Mutants of a minibinder designed against a gamma-glutamylcyclotransferase AIG2-like domain

The target was a bacterial gamma-glutamylcyclotransferase AIG2-like domain-containing protein.

Target sequence: MNLAFYGTLRDRDILHHVVGESLEPYFVETRAVKGWACLRIVDQAYPLLRSDAAAVTTFDLYHETPEDCWRRLVDYEGDEYFPGELSIDGISYTVFLPENDLQPSPEEWSLETFQRRDKTQYLKDLL

Starting binder sequence: SPEEMKKEAKYMLEDLYYFYQKAKGHPESSGELRALYAQIRQARQRFREAIREGSPEAVDHLREQSRIFREGEAVLEELEREQQQ

Folding the sequences together gives this model.
């Protein structure tokens, strides 16, 4: 299964904790993709993804990830997200998409801001 | 309970998506599973609304998801049987 991450799983510590193993052998690249906005959710540390022709979102791309990581990824992803498909350069990726009832803020989400401001408390809540 | 129903609905959705991914390379089975995934997604949206409203219809929407999921299981089982010669 090919995976594309845009949110908290782009943090290597969080990804390793969630999956329980290194996915680095399957990592292909980090890529900016036009047509998607990555936005903060009100009162949450994690983002949502929304279609937006004028926006750009950064994805970490993985190819042929092991079957045994799927269960752990779905357990990490809450009831507010579902697996869907996204095509990048003709290659299909699985991405966790927001349910319709999530309300974005106007603020862009970035990994750097999350790591600086939210990661420490976010990890405490995970552990 | 609502929490048990939410957990069941979550796993059915995500297992059905995984069935679809396993069937890639088999156009007929993959197409059927893709269609079933779209159907269970719609049933899940109705389920989530009913849970939020405290509606008794949540149970009916969960049963619909279960029916769709069992159809997906049948598609995958047939595919796996065909692969064993």
């Amino acid at each position: 299964m090919n995976l594309a991450f845009y949110g908290t799983l782009r943090d290597r510590d969080i990804l390793h904790h969630v999956v329980g193993e290194s996915l680095e052998p399957y990592f292909v690249e980090t890529r900016a993709v036009k047509g998607w906005a990555c936005l903060r959710i009100v009162d949450q540390a994690y983002p949502l993804l929304r279609s937006d022709a004028a926006a750009v979102t950064t994805f970490d791309l993985y190819h042929e990830t092991p079957e045994d990581c799927w269960r752990r990824l779905v357990d990490y992803e809450g009831d507010e997200y579902f697996p869907g498909e996204l095509s990048i350069d003709g290659i299909s990726y699985t991405v966790f998409l927001p349910e319709n009832d999530l309300q974005p803020s106007p603020e862009e989400w970035s990994l750097e801001t999350f790591q600086r401001r939210d990661k420490t408390q976010y990890l405490k809540d995970l552990l | 309970s609502p929490e048990e129903m939410k957990k069941e609905a979550k796993y059915m959705l995500e297992d059905l998506y995984y069935f679809y991914q396993k069937a890639k390379g088999h156009p007929e089975s993959s197409g059927e599973l893709r269609a079933l995934y779209a159907q269970i997604r719609q049933a899940r949206q109705r389920f989530r609304e009913a849970i939020r409203e405290g509606s008794p219809e949540a149970v009916d929407h969960l049963r619909e998801q279960s029916r769709i999921f069992r159809e997906g299981e049948a598609v995958l089982e047939e595919l796996e049987r065909e692969q064993q010669q």

All structures and binding effects described here were predicted by computation, and none was measured.

The first mutant carried L13N, replacing a leucine in binder helix 1 that lay against target F82. It was expected to be a stronger binder than the starting design and became the parent. N13 made no persistent target contact, and binder R44 lost its hydrogen bond to the backbone of target D79, so the contacts did not explain the gain.

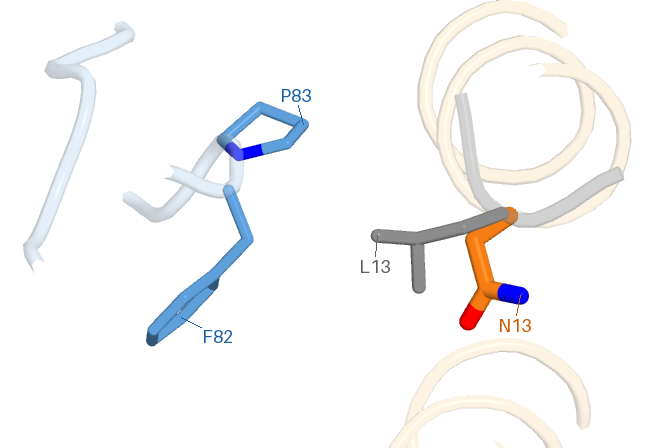
L13N near target F82 and P83, with the old side chain in gray, the new one in orange and target residues in blue. Throughout, dashed lines are the polar contacts of just the one model drawn; only those that persist from model to model count as bonds in the text.

Y17G, R41F and R44I were made together. Y17, in helix 1, had covered target M1, W70, P83, G84, E85 and T94, hydrogen-bonding to T94 and the G84 backbone. In helix 2, R41 had touched target F82 and paired with E99, while R44 paired with target D79. Much weaker binding was predicted, and no reliable complex emerged. Removing a broadly packed ring along with salt bridges probably cost too much, although the effects could not be separated.

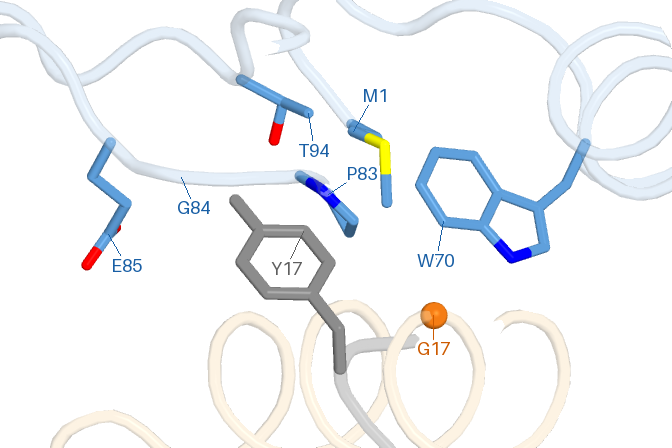
Y17G laid onto the parent's pose, with target M1, W70, P83, G84, E85 and T94.

H61F changed a helix 3 residue with no steady target contact. This mutant was expected to be a far weaker binder. F61 also stayed off the target, but the pose shifted: binder K10 left target V74 and G78, Y11 left target R71, and E14 approached the like-charged target D75. New packing by binder N13 and L16 did not compensate. The phenylalanine may have acted indirectly, by altering how the helices sat together.

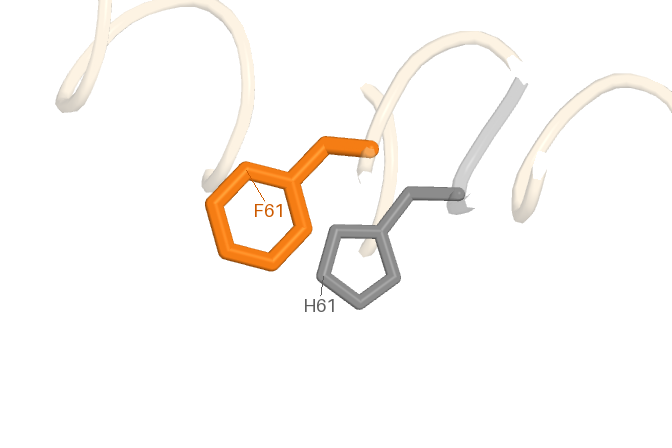
H61F, with no target residue close enough to be drawn.

E14S shortened a helix 1 side chain that rested on target V74 and P83, at a position with a backbone hydrogen bond to target W70. A stronger binder was predicted, and it became the parent. S14 kept the W70 bond and V74 contact, and binder R44 regained its bond to the target D79 backbone. A small, uncharged residue probably suited this largely nonpolar patch better than glutamate.

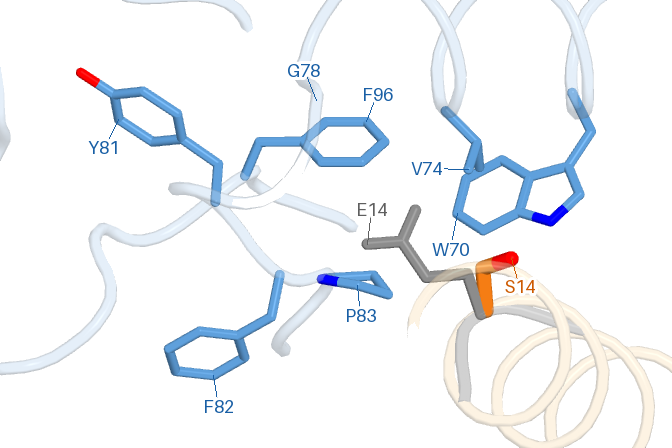
E14S among target W70, V74, F82 and P83.

Y37F removed a helix 2 hydroxyl that hydrogen-bonded to the backbone of target P83. The mutant was expected to bind more weakly than its parent. F37 only grazed P83, while binder S14 lost its bond to target W70 and Y17 its contact with target M1. The hydroxyl may therefore have helped to seat the neighbouring helix as well as its own.

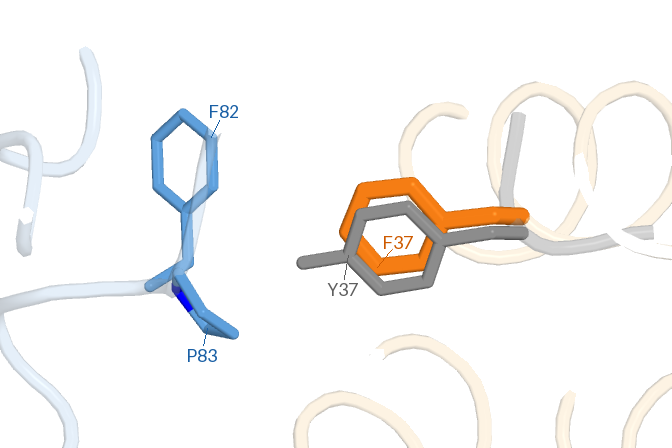
Y37F beside target F82 and P83.

The next mutant combined K10V, Q21V and L76K. In helix 1, K10 had touched target V74 and G78 and paired with D75, and Q21 had touched target M1 and hydrogen-bonded to E85. L76, in helix 3, had no lasting target contact. The combination was expected to be a stronger binder and became the parent. V10 lay against target D79, V21 retained the M1 contact, K76 stayed clear, and binder S14 gained packing on target W70. Compact valines may have let helix 1 settle more snugly, but no single mutation could be credited.

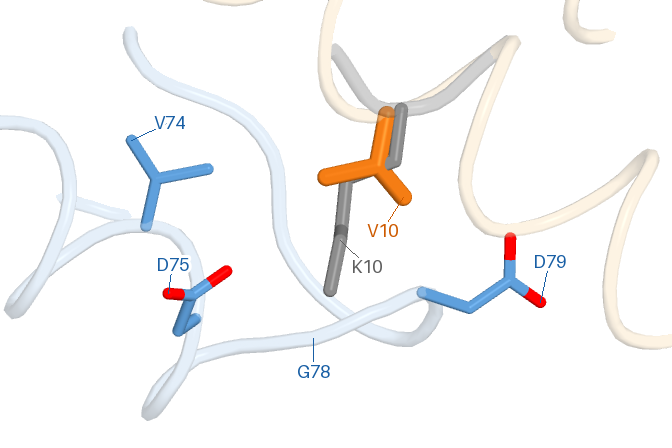
K10V near target V74, D75, G78 and D79.

Y11D replaced a helix 1 tyrosine that lay across target R71, V74 and D75 and hydrogen-bonded to D75. Predicted binding was essentially unchanged, and the parent was kept. D11 formed a salt bridge with R71 but sat near the negative D75, which gained a pairing with binder K7. The new ion pairs plausibly offset the repulsion and lost packing.

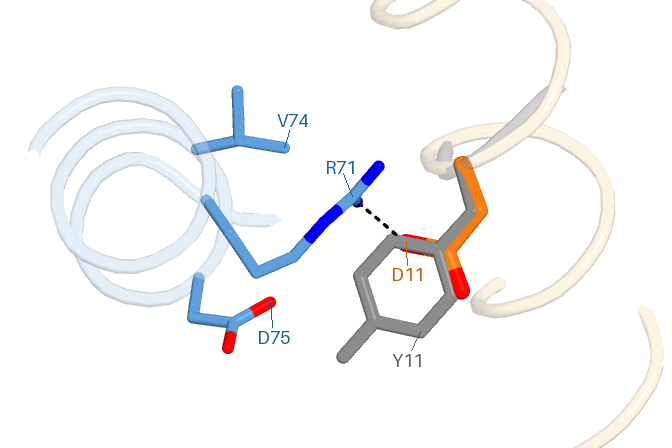
Y11D opposite target R71, V74 and D75.

Y17W enlarged the ring that spanned target M1, W70, P83 to E85 and T94. The mutant was expected to be a comparable binder and was not retained. W17 kept most of the packing and the T94 hydrogen bond, but lost M1 and the G84 backbone bond, and binder Y20 no longer rested on target E85. This shallow-seeming trade suggested that either large aromatic could cover the surface.

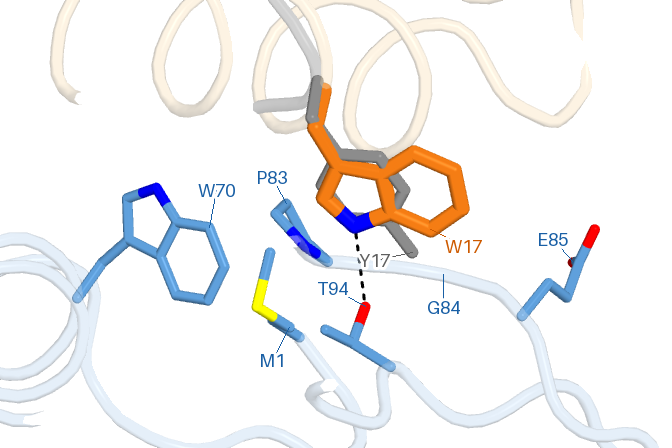
Y17W against target M1, W70, P83, G84, E85 and T94.

S14M, K24H and R52L were introduced together. S14 had sat against target W70 and V74. K24, in the loop after helix 1, had paired with target E85 and hydrogen-bonded to S92, and R52, in helix 2, had paired with target D101. A far weaker binder was expected, and its placement on the target was uncertain. Methionine may have crowded position 14, while the other mutations removed positive charges facing target carboxylates; any of these could have contributed.

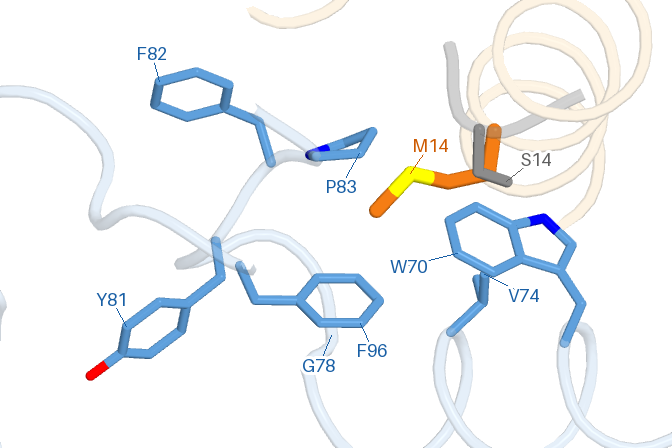
S14M among target W70, V74, F82 and P83.

Y17W was then combined with S29A and R52K, both in helix 2. Y17 had covered the patch around target P83, S29 had no steady contact, and R52 had paired with target D101. The prediction showed no appreciable change, so the parent stood. W17 packed as it had alone, A29 stayed off the target, and K52 preserved the salt bridge. Conserving ring and charge apparently sufficed, despite lost contacts from binder K6, Y20 and R48 to target D79, E85 and E99, respectively.

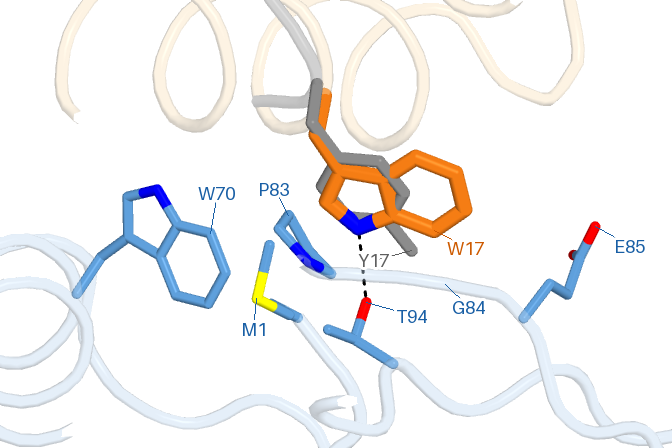
Y17W with target M1, W70, P83, G84, E85 and T94.

Another mutant carried K6D, Y17R and R44Y. K6, in helix 1, had touched target D79, Y17 had spanned target W70, P83 and their neighbours, and R44 had paired with target D79 and E99. Binding was expected to be much weaker, with no dependable pose. Likely causes included the loss of the ring at position 17 and a less positive surface opposite the target's acidic loops, though neither was tested alone.

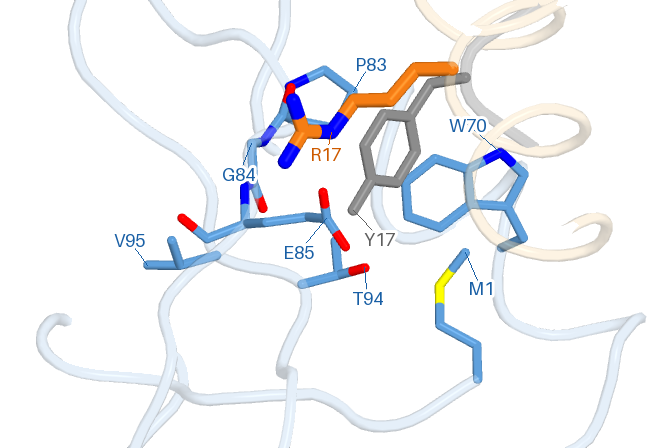
Y17R laid onto the parent's pose, with target M1, W70, P83, G84, E85 and T94.

D15Q in helix 1 was paired with Q45L and R48Q in helix 2. D15 had formed a salt bridge with target R71, Q45 had brushed target N100, and R48 had paired with target D79, E99 and D101. The result was expected to be a weaker binder. Q15 and L45 made only glancing contacts, Q48 offered just a hydrogen bond to E99, and binder K6 and Y11 also lost contacts. Neutralizing position 48 amid these carboxylates was a plausible, though not isolated, cause.

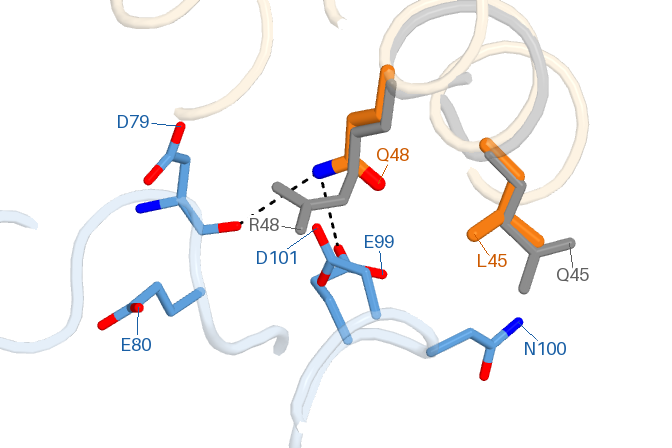
R48Q and Q45L near target D79, E80, E99, N100 and D101.

Y11I, V21E and R34S were made in one mutant. Y11 had lain over target R71, V74 and D75, V21 had touched target M1, and R34, in helix 2, had no regular contact. Predicted binding fell sharply, and no trustworthy complex was obtained. Since position 11 had tolerated aspartate, losing its ring was unlikely to be the whole explanation. E21 may have been repelled by target E85, but the cause remained unresolved.

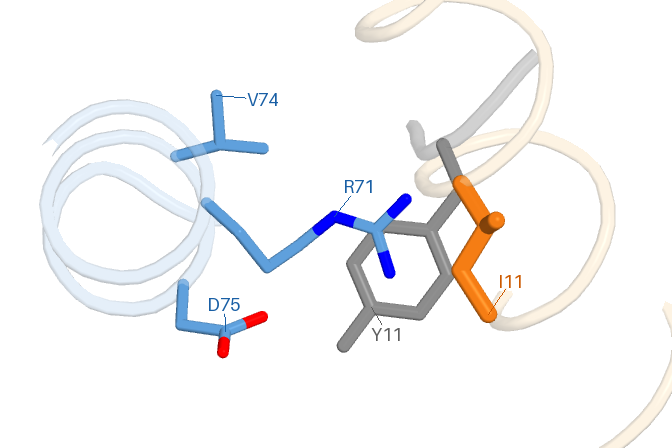
Y11I laid onto the parent's pose, with target R71, V74 and D75.

Y18G removed a helix 1 ring that rested on target M1, E67 and W70. The mutant was expected to bind about as well as the parent, which was kept. G18 made no steady contact, implying that this packing contributed little.

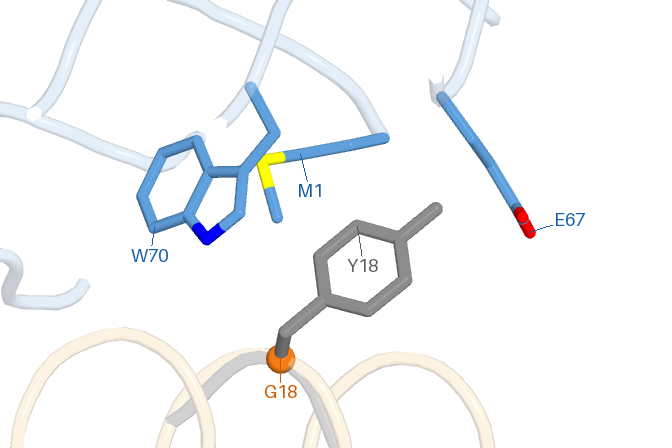
Y18G near target M1, E67 and W70.

Y20W replaced a helix 1 tyrosine that lay against target E85 and hydrogen-bonded to it. An equivalent binder was predicted, and the mutation was not carried forward. W20 kept the packing without the bond, while binder Y17 lost contact with E85 and K24 lost its bond to target S92. These interactions appeared to be dispensable.

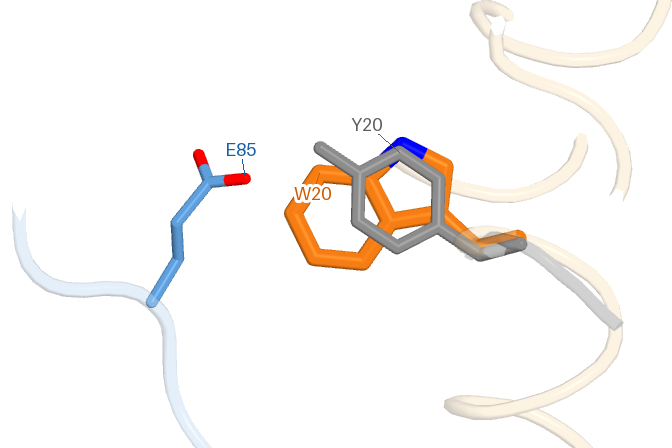
Y20W beside target E85.

D15G removed the helix 1 carboxylate paired with target R71. Expected binding stayed level, and the parent was unchanged. G15 had no steady contact; binder Y18 gained a hydrogen bond to target E67, while S14 lost its bond to target W70 and R48 its pairing with target E99. The R71 salt bridge thus seemed unnecessary, making D15Q a less likely cause of the earlier weakening.

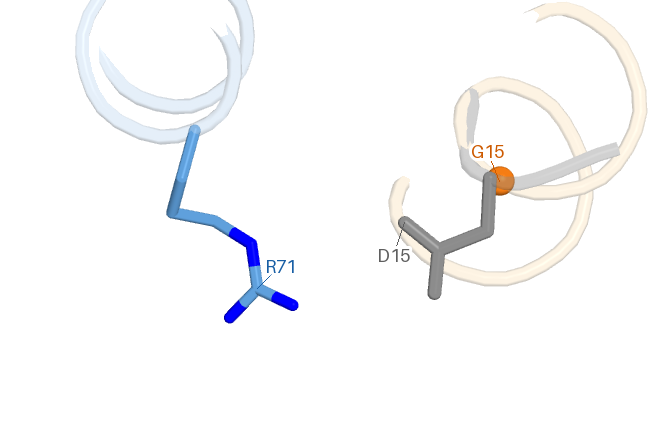
D15G opposite target R71.

Y18W, R48Q and R52Y were tested together. Y18 had touched target M1, E67 and W70, R48 had paired with target D79, E99 and D101, and R52 with D101. This mutant was expected to be a weaker binder than the parent. W18 kept the tyrosine's contacts, and Q48 still reached E99 and the D79 backbone, but without salt bridges. Y52 made no steady contact, and binder K6 left D79. Because position 18 had tolerated even glycine, the lost positive charges were the likelier cause.

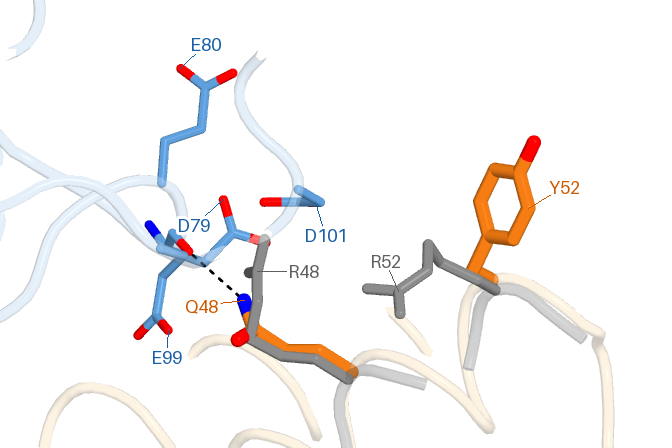
R48Q and R52Y near target D79, E80, E99 and D101.

Y11F removed the hydroxyl from the ring that hydrogen-bonded to target D75 and lay over R71 and V74. The mutant was expected to be neither a stronger nor a weaker binder and was not adopted. F11 packed on the same residues, suggesting that the hydrogen bond added little.

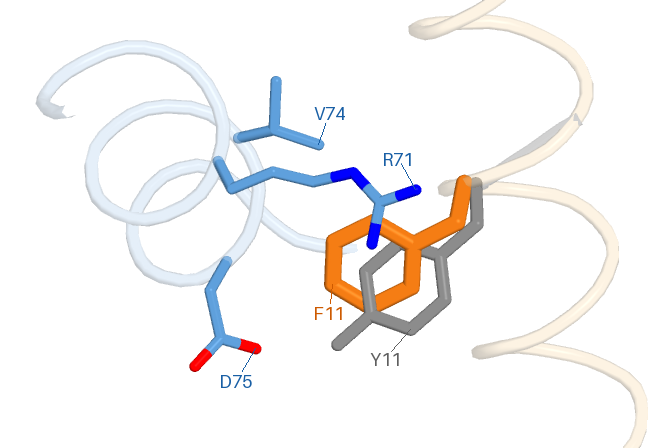
Y11F against target R71, V74 and D75.

The best design was the K10V, Q21V and L76K mutant, which also inherited L13N and E14S. It had a confidently predicted interface and was expected to be a much stronger binder than the starting design.

Final binder sequence: SPEEMKKEAVYMNSDLYYFYVKAKGHPESSGELRALYAQIRQARQRFREAIREGSPEAVDHLREQSRIFREGEAVKEELEREQQQ

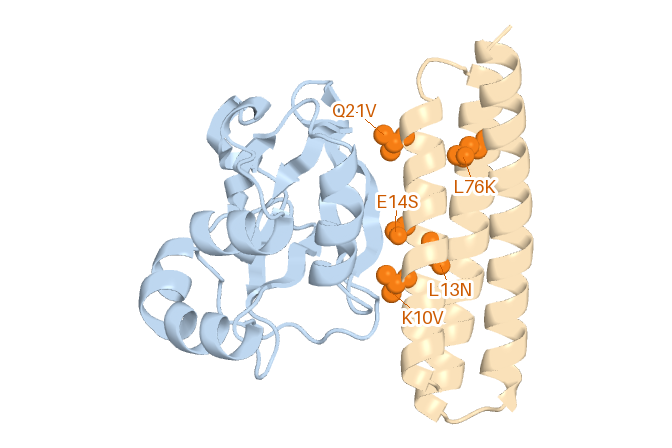
The final complex, with the target in pale blue, the binder in pale orange and side chains that differ from the start as orange spheres.

Overall, the predictions favored a large aromatic, tyrosine or tryptophan, at binder position 17 over target W70, P83 and T94, a small neutral residue at 14 against target W70 and V74, and tyrosine at 37 to bond with the target P83 backbone. They also favored positive side chains at binder positions 41, 44, 48 and 52, facing target D79, E99 and D101, with lysine tolerated at 52. The evidence for these charges, and for needing a ring at 17, came from combined mutations. Asparagine at binder position 13 was preferred to leucine, and valines at 10 and 21 were favored as part of a set, whereas 11, 15, 18 and 20 each tolerated substitution. The changes to avoid were removing the Y37 hydroxyl, placing phenylalanine at 61 and, less certainly, losing the ring at 17, enlarging residue 14 or reducing positive charge opposite the target's acidic loops.